# Mutating a minibinder against a Chamaesiphon PIN domain protein

The starting design was a 76-residue minibinder whose two helices lay across a mostly helical face of the target, a PIN domain-containing protein from Chamaesiphon. Nothing was measured at the bench: the structures and the effects of the mutations were all computed.

Target sequence: MKILIDAQCFLWWFVEPDRLSAPTIAAISDETNSIWFSVASVCELTIKVSLGTLSLPEPIDSYLASRMKKLRAQFLDIRADQVLKLAMLPLDRFDLILLTQARVEGMTLVTANPDLADRDVEILLNESDEGNTQRMSVSQRARSELASSKSLNR

Starting binder sequence: NEKEEEEKYDKKVVKQGMSVVPEWLEAVEEIEEAAEKGDGDDSKEELEELVIELLEKLNTFLKKLAKIIKRKMANN

Structure prediction before any mutation:
Amino acid sequence: MKILIDAQCFLWWFVEPDRLSAPTIAAISDETNSIWFSVASVCELTIKVSLGTLSLPEPIDSYLASRMKKLRAQFLDIRADQVLKLAMLPLDRFDLILLTQARVEGMTLVTANPDLADRDVEILLNESDEGNTQRMSVSQRARSELASSKSLNR
Amino acid sequence: NEKEEEEKYDKKVVKQGMSVVPEWLEAVEEIEEAAEKGDGDDSKEELEELVIELLEKLNTFLKKLAKIIKRKMANN
Repeated sequence: MKILIDAQCFLWWFVEPDRLSAPTIAAISDETNSIWFSVASVCELTIKVSLGTLSLPEPIDSYLASRMKKLRAQFLDIRADQVLKLAMLPLDRFDLILLTQARVEGMTLVTANPDLADRDVEILLNESDEGNTQRMSVSQRARSELASSKSLNR
Repeated sequence: NEKEEEEKYDKKVVKQGMSVVPEWLEAVEEIEEAAEKGDGDDSKEELEELVIELLEKLNTFLKKLAKIIKRKMANN
């Protein structure tokens, strides 16, 4: 199957793999699956590096090139009309662009955001903990943490 | 040599794109604040034109960055 991986799961694969669930690891490790990474996620990572909320061990172009090659990942290009939508979205809603892309391309979206749902998109939710606590939406939690800290601390 | 010129270009592209991001984020915040205050249509229209201009710069940056990454993936 074709999987579209979100930026958070992409980073965790290399930096904190223990935060990926077994189904997520299985999907990424399966060589019969094709792995796609969106230019919208490149934009998201660029923003986080610019704000200082994400630190990479090398420049973003070199970092992404080496890691995408290790994953055998392919770029999912972004259309100009989708870039215009980036301007209209809050910083924590780039997942909505990924959802649209997954629907159009017939991809399974691998995401850490438990609040994403679409009738036409297969979603593989990365559940890091089988918690007994009521889960807040990832976008709701990210928005709250952004507002209080003025940075994305993930 | 060609490799050094390529790396120089790559660093320039990344640096220039990184400067666009703070400007874009500030423009989006100003539009959101203007919408909450109910500012006049002229203020909102001017801010929207600024956001569109910065988005065109962001789109150009993302296209160039994607090309650089694709090239580096193929060469390594």

On the binder's first helix, Met18, Val21, Trp24 and Leu25 covered the target's Thr46 to Leu51 stretch and reached its Ala87 and Leu91. On the second, binder Leu55 and Asn59 sat around target Val83, while binder Leu58, Phe61, Leu62 and Leu65 followed the target helix from Val39 to Thr46. Further along, binder Ile69 nestled among target Asp61, Leu64, Ala65 and Phe75, and binder Lys70 and Lys72 formed salt bridges with target Asp77 and Asp61, respectively. Every mutation below was made in the binder, on the best design so far.

1. Leu55→Ile, Ile68→Leu and Asn76→Gly were predicted to be strongly unfavorable for binding the target. Binder Leu55 had rested on target Val83, Leu84 and Ala87, Ile68 had touched target Asp61, and Asn76 had made a backbone hydrogen bond with target Lys69. The variant could not be placed reliably, so there were no new contacts to inspect. Shifting a branch point can spoil a close fit, and glycine can fray a helix end, but the three effects were inseparable. The starting design was kept.

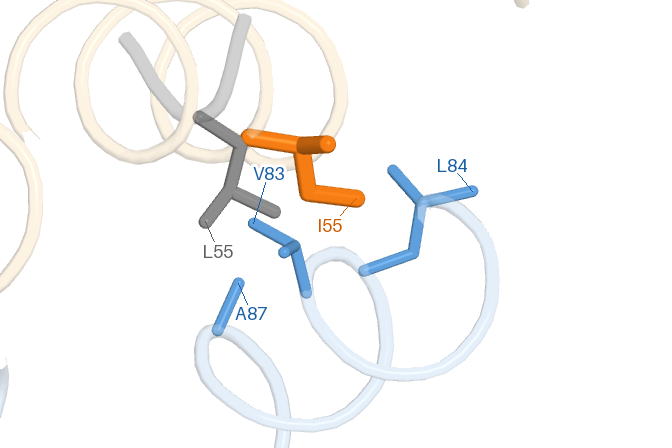
Leu55→Ile overlaid on the earlier pose near target Val83, Leu84 and Ala87, with the old side chain gray, the new one orange and target residues blue. Dashes in these pictures mark polar contacts in a single prediction; the text counts only contacts that most of the models share.

2. What Asp42→Glu, Asn59→Val and Ile68→Val did to predicted binding, relative to the starting design, was reduce it. The valines kept the old partners, target Val83 and Asp61, and binder position 42 had no lasting contact either way. Elsewhere, binder Phe61 left target Thr46 and binder Lys70 lost its salt bridge. Those losses may have outweighed new contacts between binder Met73 and target Lys69, and the separation of binder Asp10 from the similarly charged target Asp61. The mutations were dropped.

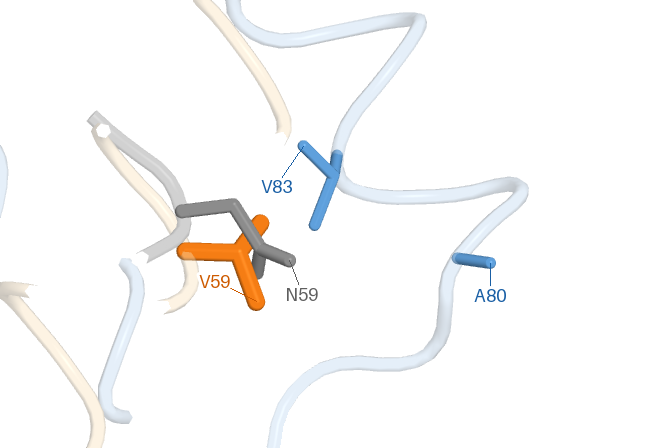
Asn59→Val beside target Ala80 and Val83.

3. Computed against the starting design, Phe61→Leu came out strongly negative for binding. The ring had lain against target Thr46, and with leucine no dependable complex emerged. Since this mutation stood alone, the loss belonged to it. Leucine is also hydrophobic, so the ring's size or flat face probably mattered, and phenylalanine stayed.

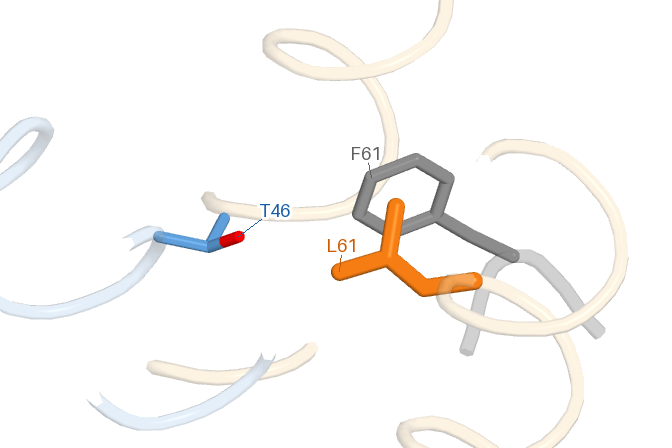
Phe61→Leu beside target Thr46.

4. Val21→Thr with Gly40→Ser was modelled as highly unfavorable and was discarded. Binder Val21 had sat against target Ile47 and Ser50, whereas Gly40 lay in a binder loop with no persistent target contact. The variant's position was uncertain. Threonine has nearly valine's shape but trades a methyl for a hydroxyl, which is costly to bury, although losing a flexible loop glycine could also have contributed.

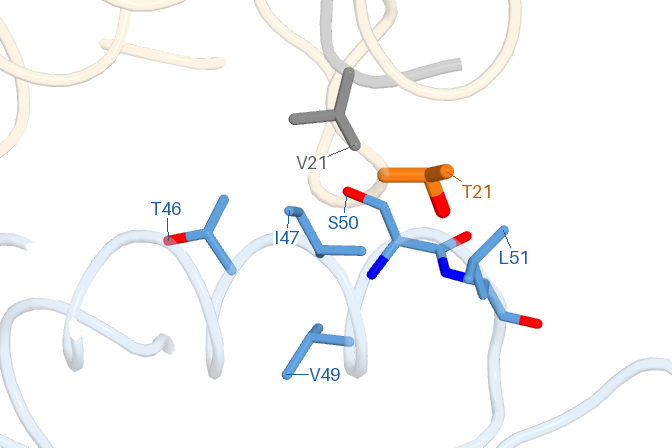
Val21→Thr overlaid on the earlier pose, with target Thr46, Ile47, Val49, Ser50 and Leu51.

5. The effect of Leu25→Phe, Leu55→Met and Ile69→Ala on predicted binding was to reduce it sharply. Binder Leu25 had touched target Leu51 and Leu91, Leu55 the patch around target Leu84, and Ile69 a site including target Leu64 and Phe75. No trustworthy arrangement was found. Alanine would plausibly leave that last site underfilled, but the two reshaped leucine positions were suspects too. None was kept.

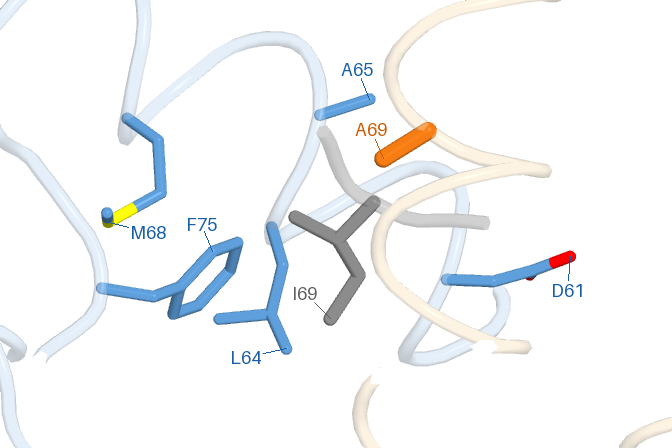
Ile69→Ala among target Asp61, Leu64, Ala65, Met68 and Phe75.

6. Compared with the starting design, Met18→Ile with Leu58→Ala gave a very negative computed result and was set aside. Binder Met18 had stretched over target Thr46, Val49 and Ser50, and Leu58 had met target Cys43. The new contacts could not be determined. Isoleucine lacks methionine's flexible reach and alanine removes most of a leucine, so either might have loosened the hold on this target helix.

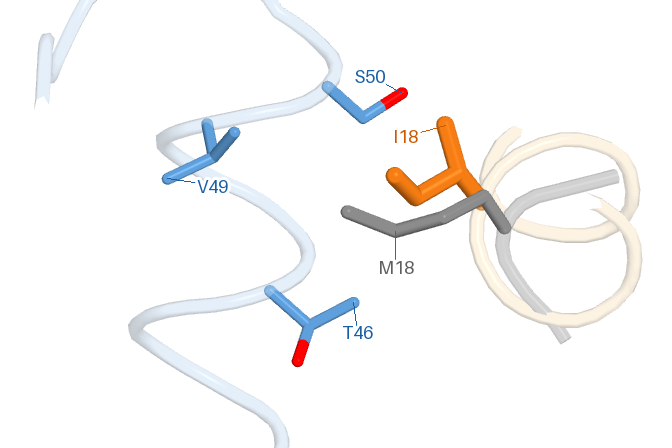
Met18→Ile near target Thr46, Val49 and Ser50.

7. Val21→Ala, Leu25→Ile and Leu55→Phe were predicted to be very unfavorable. Together they altered the hydrophobic contacts with target Ile47, Leu51 and Leu84, shrinking one side chain, rebranching another and enlarging the third. The binder no longer settled into a clear position. A cavity at position 21 or crowding at 55 would be a reasonable explanation, though neither was isolated. The starting design still stood.

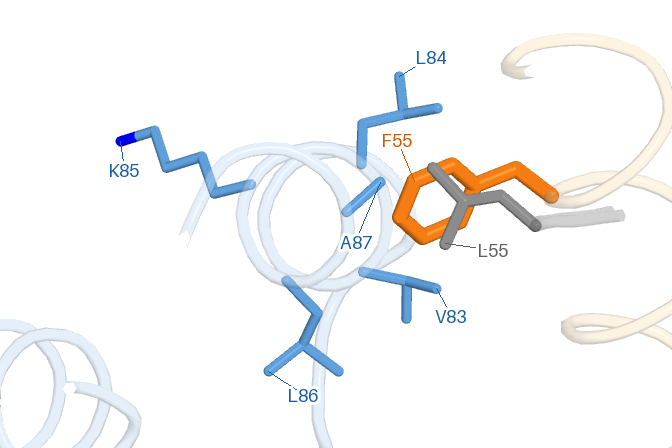
Leu55→Phe overlaid on the earlier pose, along target Val83 to Ala87.

8. What Ala66→Val did to predicted binding was improve it. The alanine had only grazed target Val39 and Phe75, and valine's two extra methyl groups pressed against both. Nearby, binder Leu62 shifted from target Val39 to Val42 and binder Leu65 gained target Ile60, while binder Leu25 and Leu58 eased away from target Leu91 and Cys43. Filling a small hydrophobic gap apparently outweighed those losses. This became the best design so far, and Val66 was carried forward.

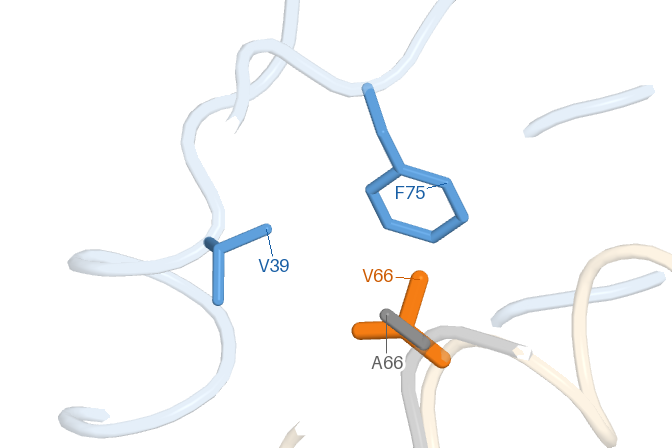
Ala66→Val beside target Val39 and Phe75.

9. Computed against the Val66 design, Glu5→Arg, Val21→Thr and Ile68→Val were strongly negative for binding. Binder Glu5 had no regular partner, Val21 had met target Ile47 and Ser50, and Ile68 had leaned on target Asp61. The variant gave no interpretable interface and was dropped. Suspicion again fell on the threonine, although Ile68→Val had also appeared in an earlier losing design.

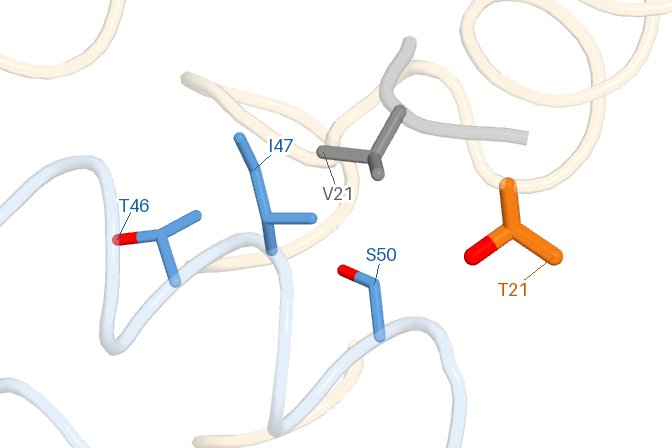
Val21→Thr overlaid on the earlier pose, near target Thr46, Ile47 and Ser50.

10. Val21→Thr alone was predicted to be highly unfavorable. Where valine had fitted against target Ile47 and Ser50, the threonine variant had no reliable placement. This mutation was therefore enough to account for design 9, and probably design 4. Because the size hardly changed, the likeliest cause was a hydroxyl shedding water beside target Ile47 without gaining a good hydrogen bond. Valine was retained.

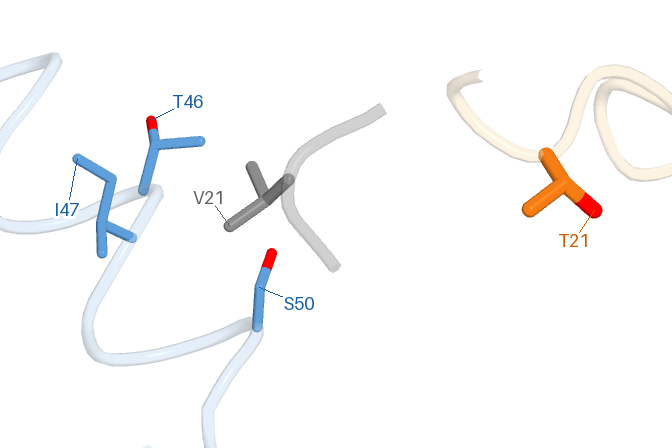
Val21→Thr superimposed on the earlier pose, with target Thr46, Ile47 and Ser50.

11. Relative to the best design so far, Leu25→Met, Ile69→Met and Lys70→Tyr greatly reduced modelled binding. Binder Leu25 had contacted target Leu51, and binder Ile69 and Lys70 had both met target Phe75. The complex was too uncertain to read. Flexible methionines cost more to hold still, and a tyrosine might have crowded its neighbors, but no single cause could be assigned. All three were dropped.

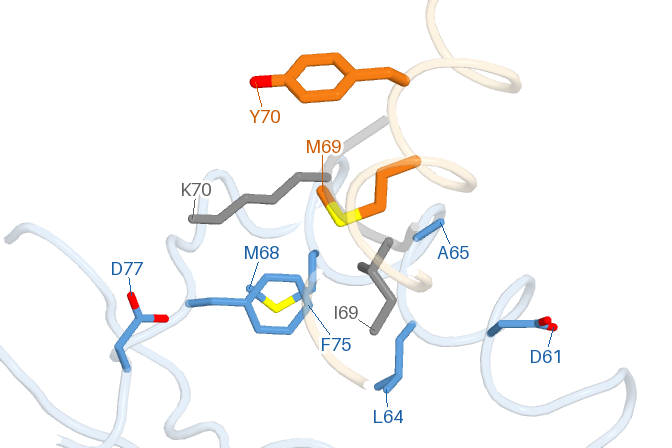
Ile69→Met and Lys70→Tyr with target Asp61, Leu64, Ala65, Met68, Phe75 and Asp77.

12. For Val21→Thr with Lys63→Arg, the computed outcome was very negative for binding. Binder Lys63 had made no consistent target contact, and the variant could not be positioned with confidence. The threonine facing target Ile47 was already sufficient for such a loss, so this rejected design said little about the arginine.

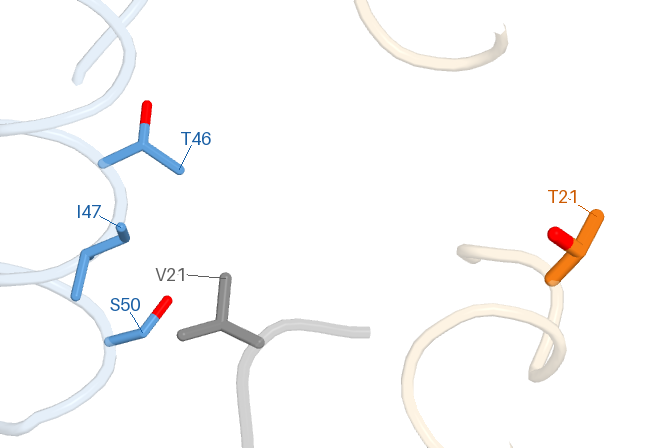
Val21→Thr laid over the earlier pose, beside target Thr46, Ile47 and Ser50.

13. Leu65→Phe was predicted to be strongly unfavorable. The ring kept leucine's contacts with target Ile60 and Asp61 and added target Val42. On the other binder helix, Trp24 and Val28 gained target Leu86 and Ala87, while binder Met18 and Val21 lost target Thr46 and Ser50. These exchanges did not readily explain so large a drop, though the bulkier ring may have tilted the binder out of its best fit. Leucine stayed.

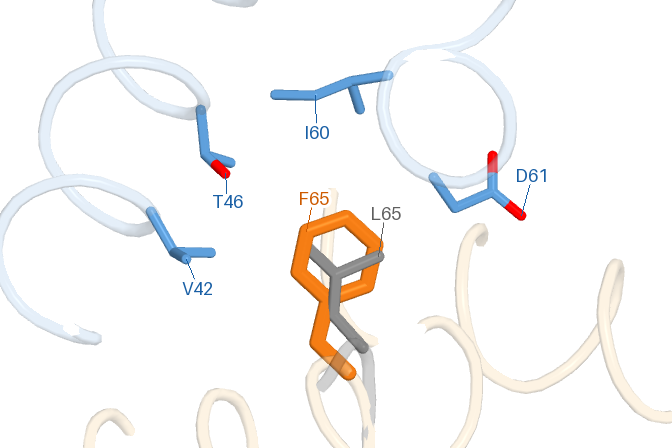
Leu65→Phe among target Val42, Thr46, Ile60 and Asp61.

14. What Leu65→Tyr did to predicted binding was reduce it severely. Leucine's place against target Ile60 and Asp61 gave way to no credible arrangement at all. With both aromatic replacements rejected on their own, the site seemed too tight for a ring, and tyrosine's hydroxyl may have added a burial cost.

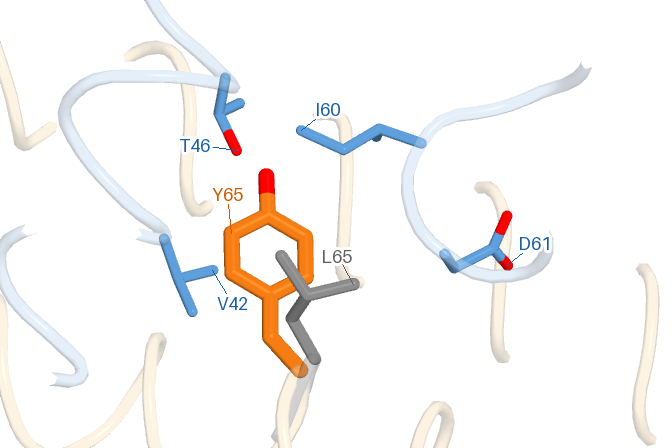
Leu65→Tyr among target Val42, Thr46, Ile60 and Asp61.

15. Computed against the best design so far, Val21→Ser, Leu55→Phe and Leu65→Phe were heavily negative. The original side chains had touched target Ile47, Leu84 and Ile60, respectively, and the new ones could not be located reliably. This design combined a polar residue at position 21 with a ring at 65 that had already hurt alone, so the cost of binder Phe55 remained unknown. It was discarded.

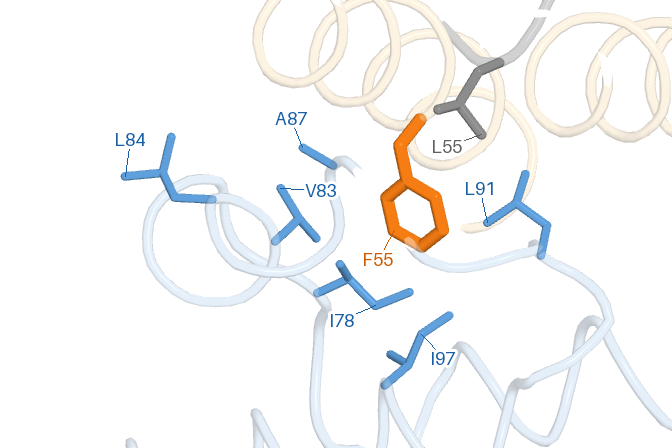
Leu55→Phe with target Ile78, Val83, Leu84, Ala87, Leu91 and Ile97.

16. Leu25→Ile with Leu58→His had essentially no predicted effect on binding. Binder Ile25 held on to target Leu51 and added target Ile47. Binder Leu58 had been only brushing target Cys43, and histidine lay just as lightly against target Cys43 and Thr46, which may explain why a more polar group was tolerated. A gain and a loss could also have cancelled. Neither mutation was adopted.

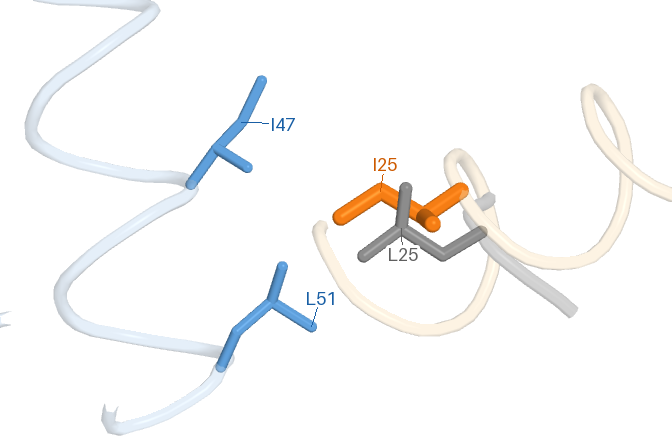
Leu25→Ile beside target Ile47 and Leu51.

17. What Glu49→Lys did to modelled binding was essentially nothing. Neither side chain made a lasting contact with the target, and the rest of the interface was unchanged. The charge reversal presumably lay too far from any partner to matter, and the Val66 design remained the best so far.

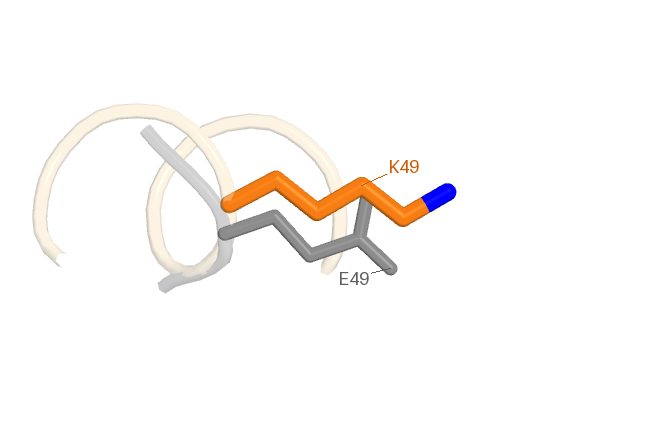
Glu49→Lys, with no target residue near enough to draw.

18. Computed against the best design so far, Pro22→Lys with Glu48→Phe was positive for binding. Neither position engaged the target consistently before or after, so direct contacts did not explain the gain. Elsewhere, binder Trp24 picked up target Leu86 and binder Leu58 regained target Cys43, while binder Leu62 and Leu65 lost target Val42 and Ile60. Proline interrupts a helix's backbone hydrogen bonding, so replacing it may have steadied the first helix, but the phenylalanine could equally have contributed. Both were carried forward.

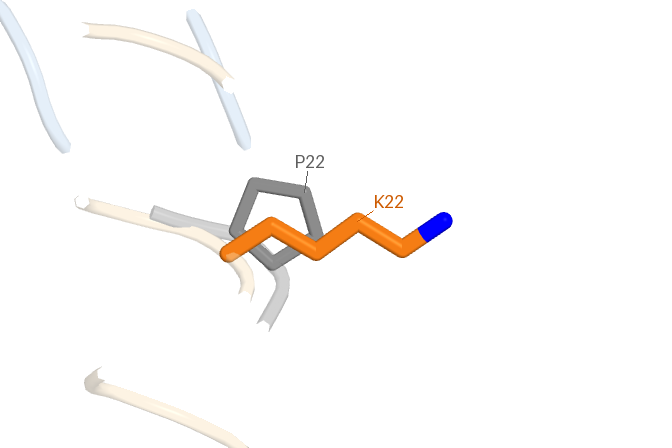
Pro22→Lys, with no target residue near enough to draw.

19. Trp24→Tyr, Ala35→Lys and Lys63→Arg were predicted to be favorable relative to design 18. The tryptophan had lain on target Ile47, Leu86 and Ala87, whereas tyrosine hydrogen-bonded to the backbone of target Leu86 and rested on target Leu91. Binder Phe48 and Val51 now met target Ala87, and binder Leu25 regained target Leu91, although binder Met18 lost target Ser50. The arginine, unlike the lysine before it, skimmed target Ile78, Arg79 and Ala80, and binder position 35 stayed out of contact. A smaller ring with a polar tip may have let this end of the interface close up, though it was never tested alone. All three were kept.

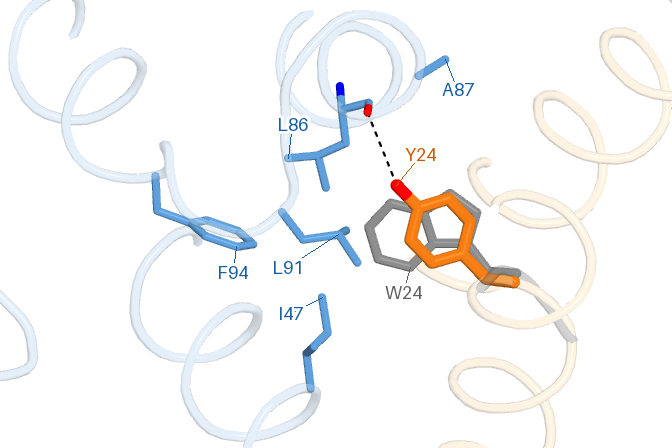
Trp24→Tyr with target Ile47, Leu86, Ala87, Leu91 and Phe94.

Design 19 was the best overall, with predicted binding far better than that of the starting design. It carried Pro22→Lys, Trp24→Tyr, Ala35→Lys, Glu48→Phe, Lys63→Arg and Ala66→Val.

Final binder sequence: NEKEEEEKYDKKVVKQGMSVVKEYLEAVEEIEEAKEKGDGDDSKEELFELVIELLEKLNTFLRKLVKIIKRKMANN

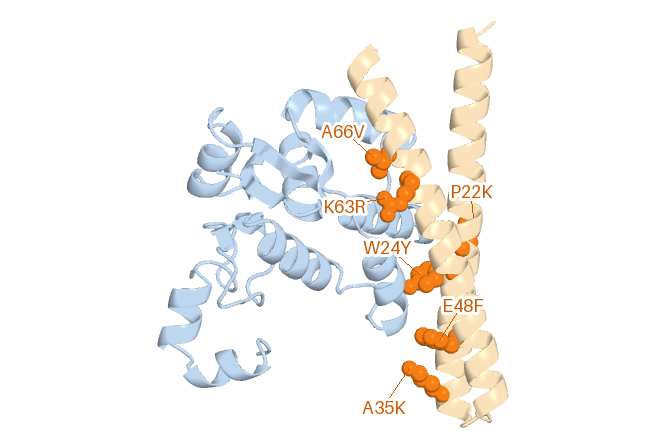
The whole final complex, with the target pale blue, the binder pale orange and the side chains that differ from the start as orange spheres.

For this target, the predictions favored a closely fitted hydrophobic face across both binder helices. The firmest evidence, from single mutations, supported a nonpolar valine at binder position 21 against target Ile47, a phenylalanine at 61 over target Thr46, a leucine at 65 beside target Ile60, and a valine at 66 reaching target Val39 and Phe75. Binder Met18, Leu55 and Ile69 also appeared worth preserving, although they were only changed alongside other residues, and the untested binder Leu62 sat in the middle of the same face. At one end, binder Lys72 retained its salt bridge with target Asp61. At the other, the favored combinations placed binder Tyr24 on the backbone of target Leu86 and binder Phe48 on target Ala87, and removed the proline from the first helix. Binder position 49 tolerated a charge reversal, and 25 and 58 accepted one paired change. The predictions argued most clearly against a hydroxyl at binder position 21, trading the ring at 61 for leucine, and introducing a ring at 65.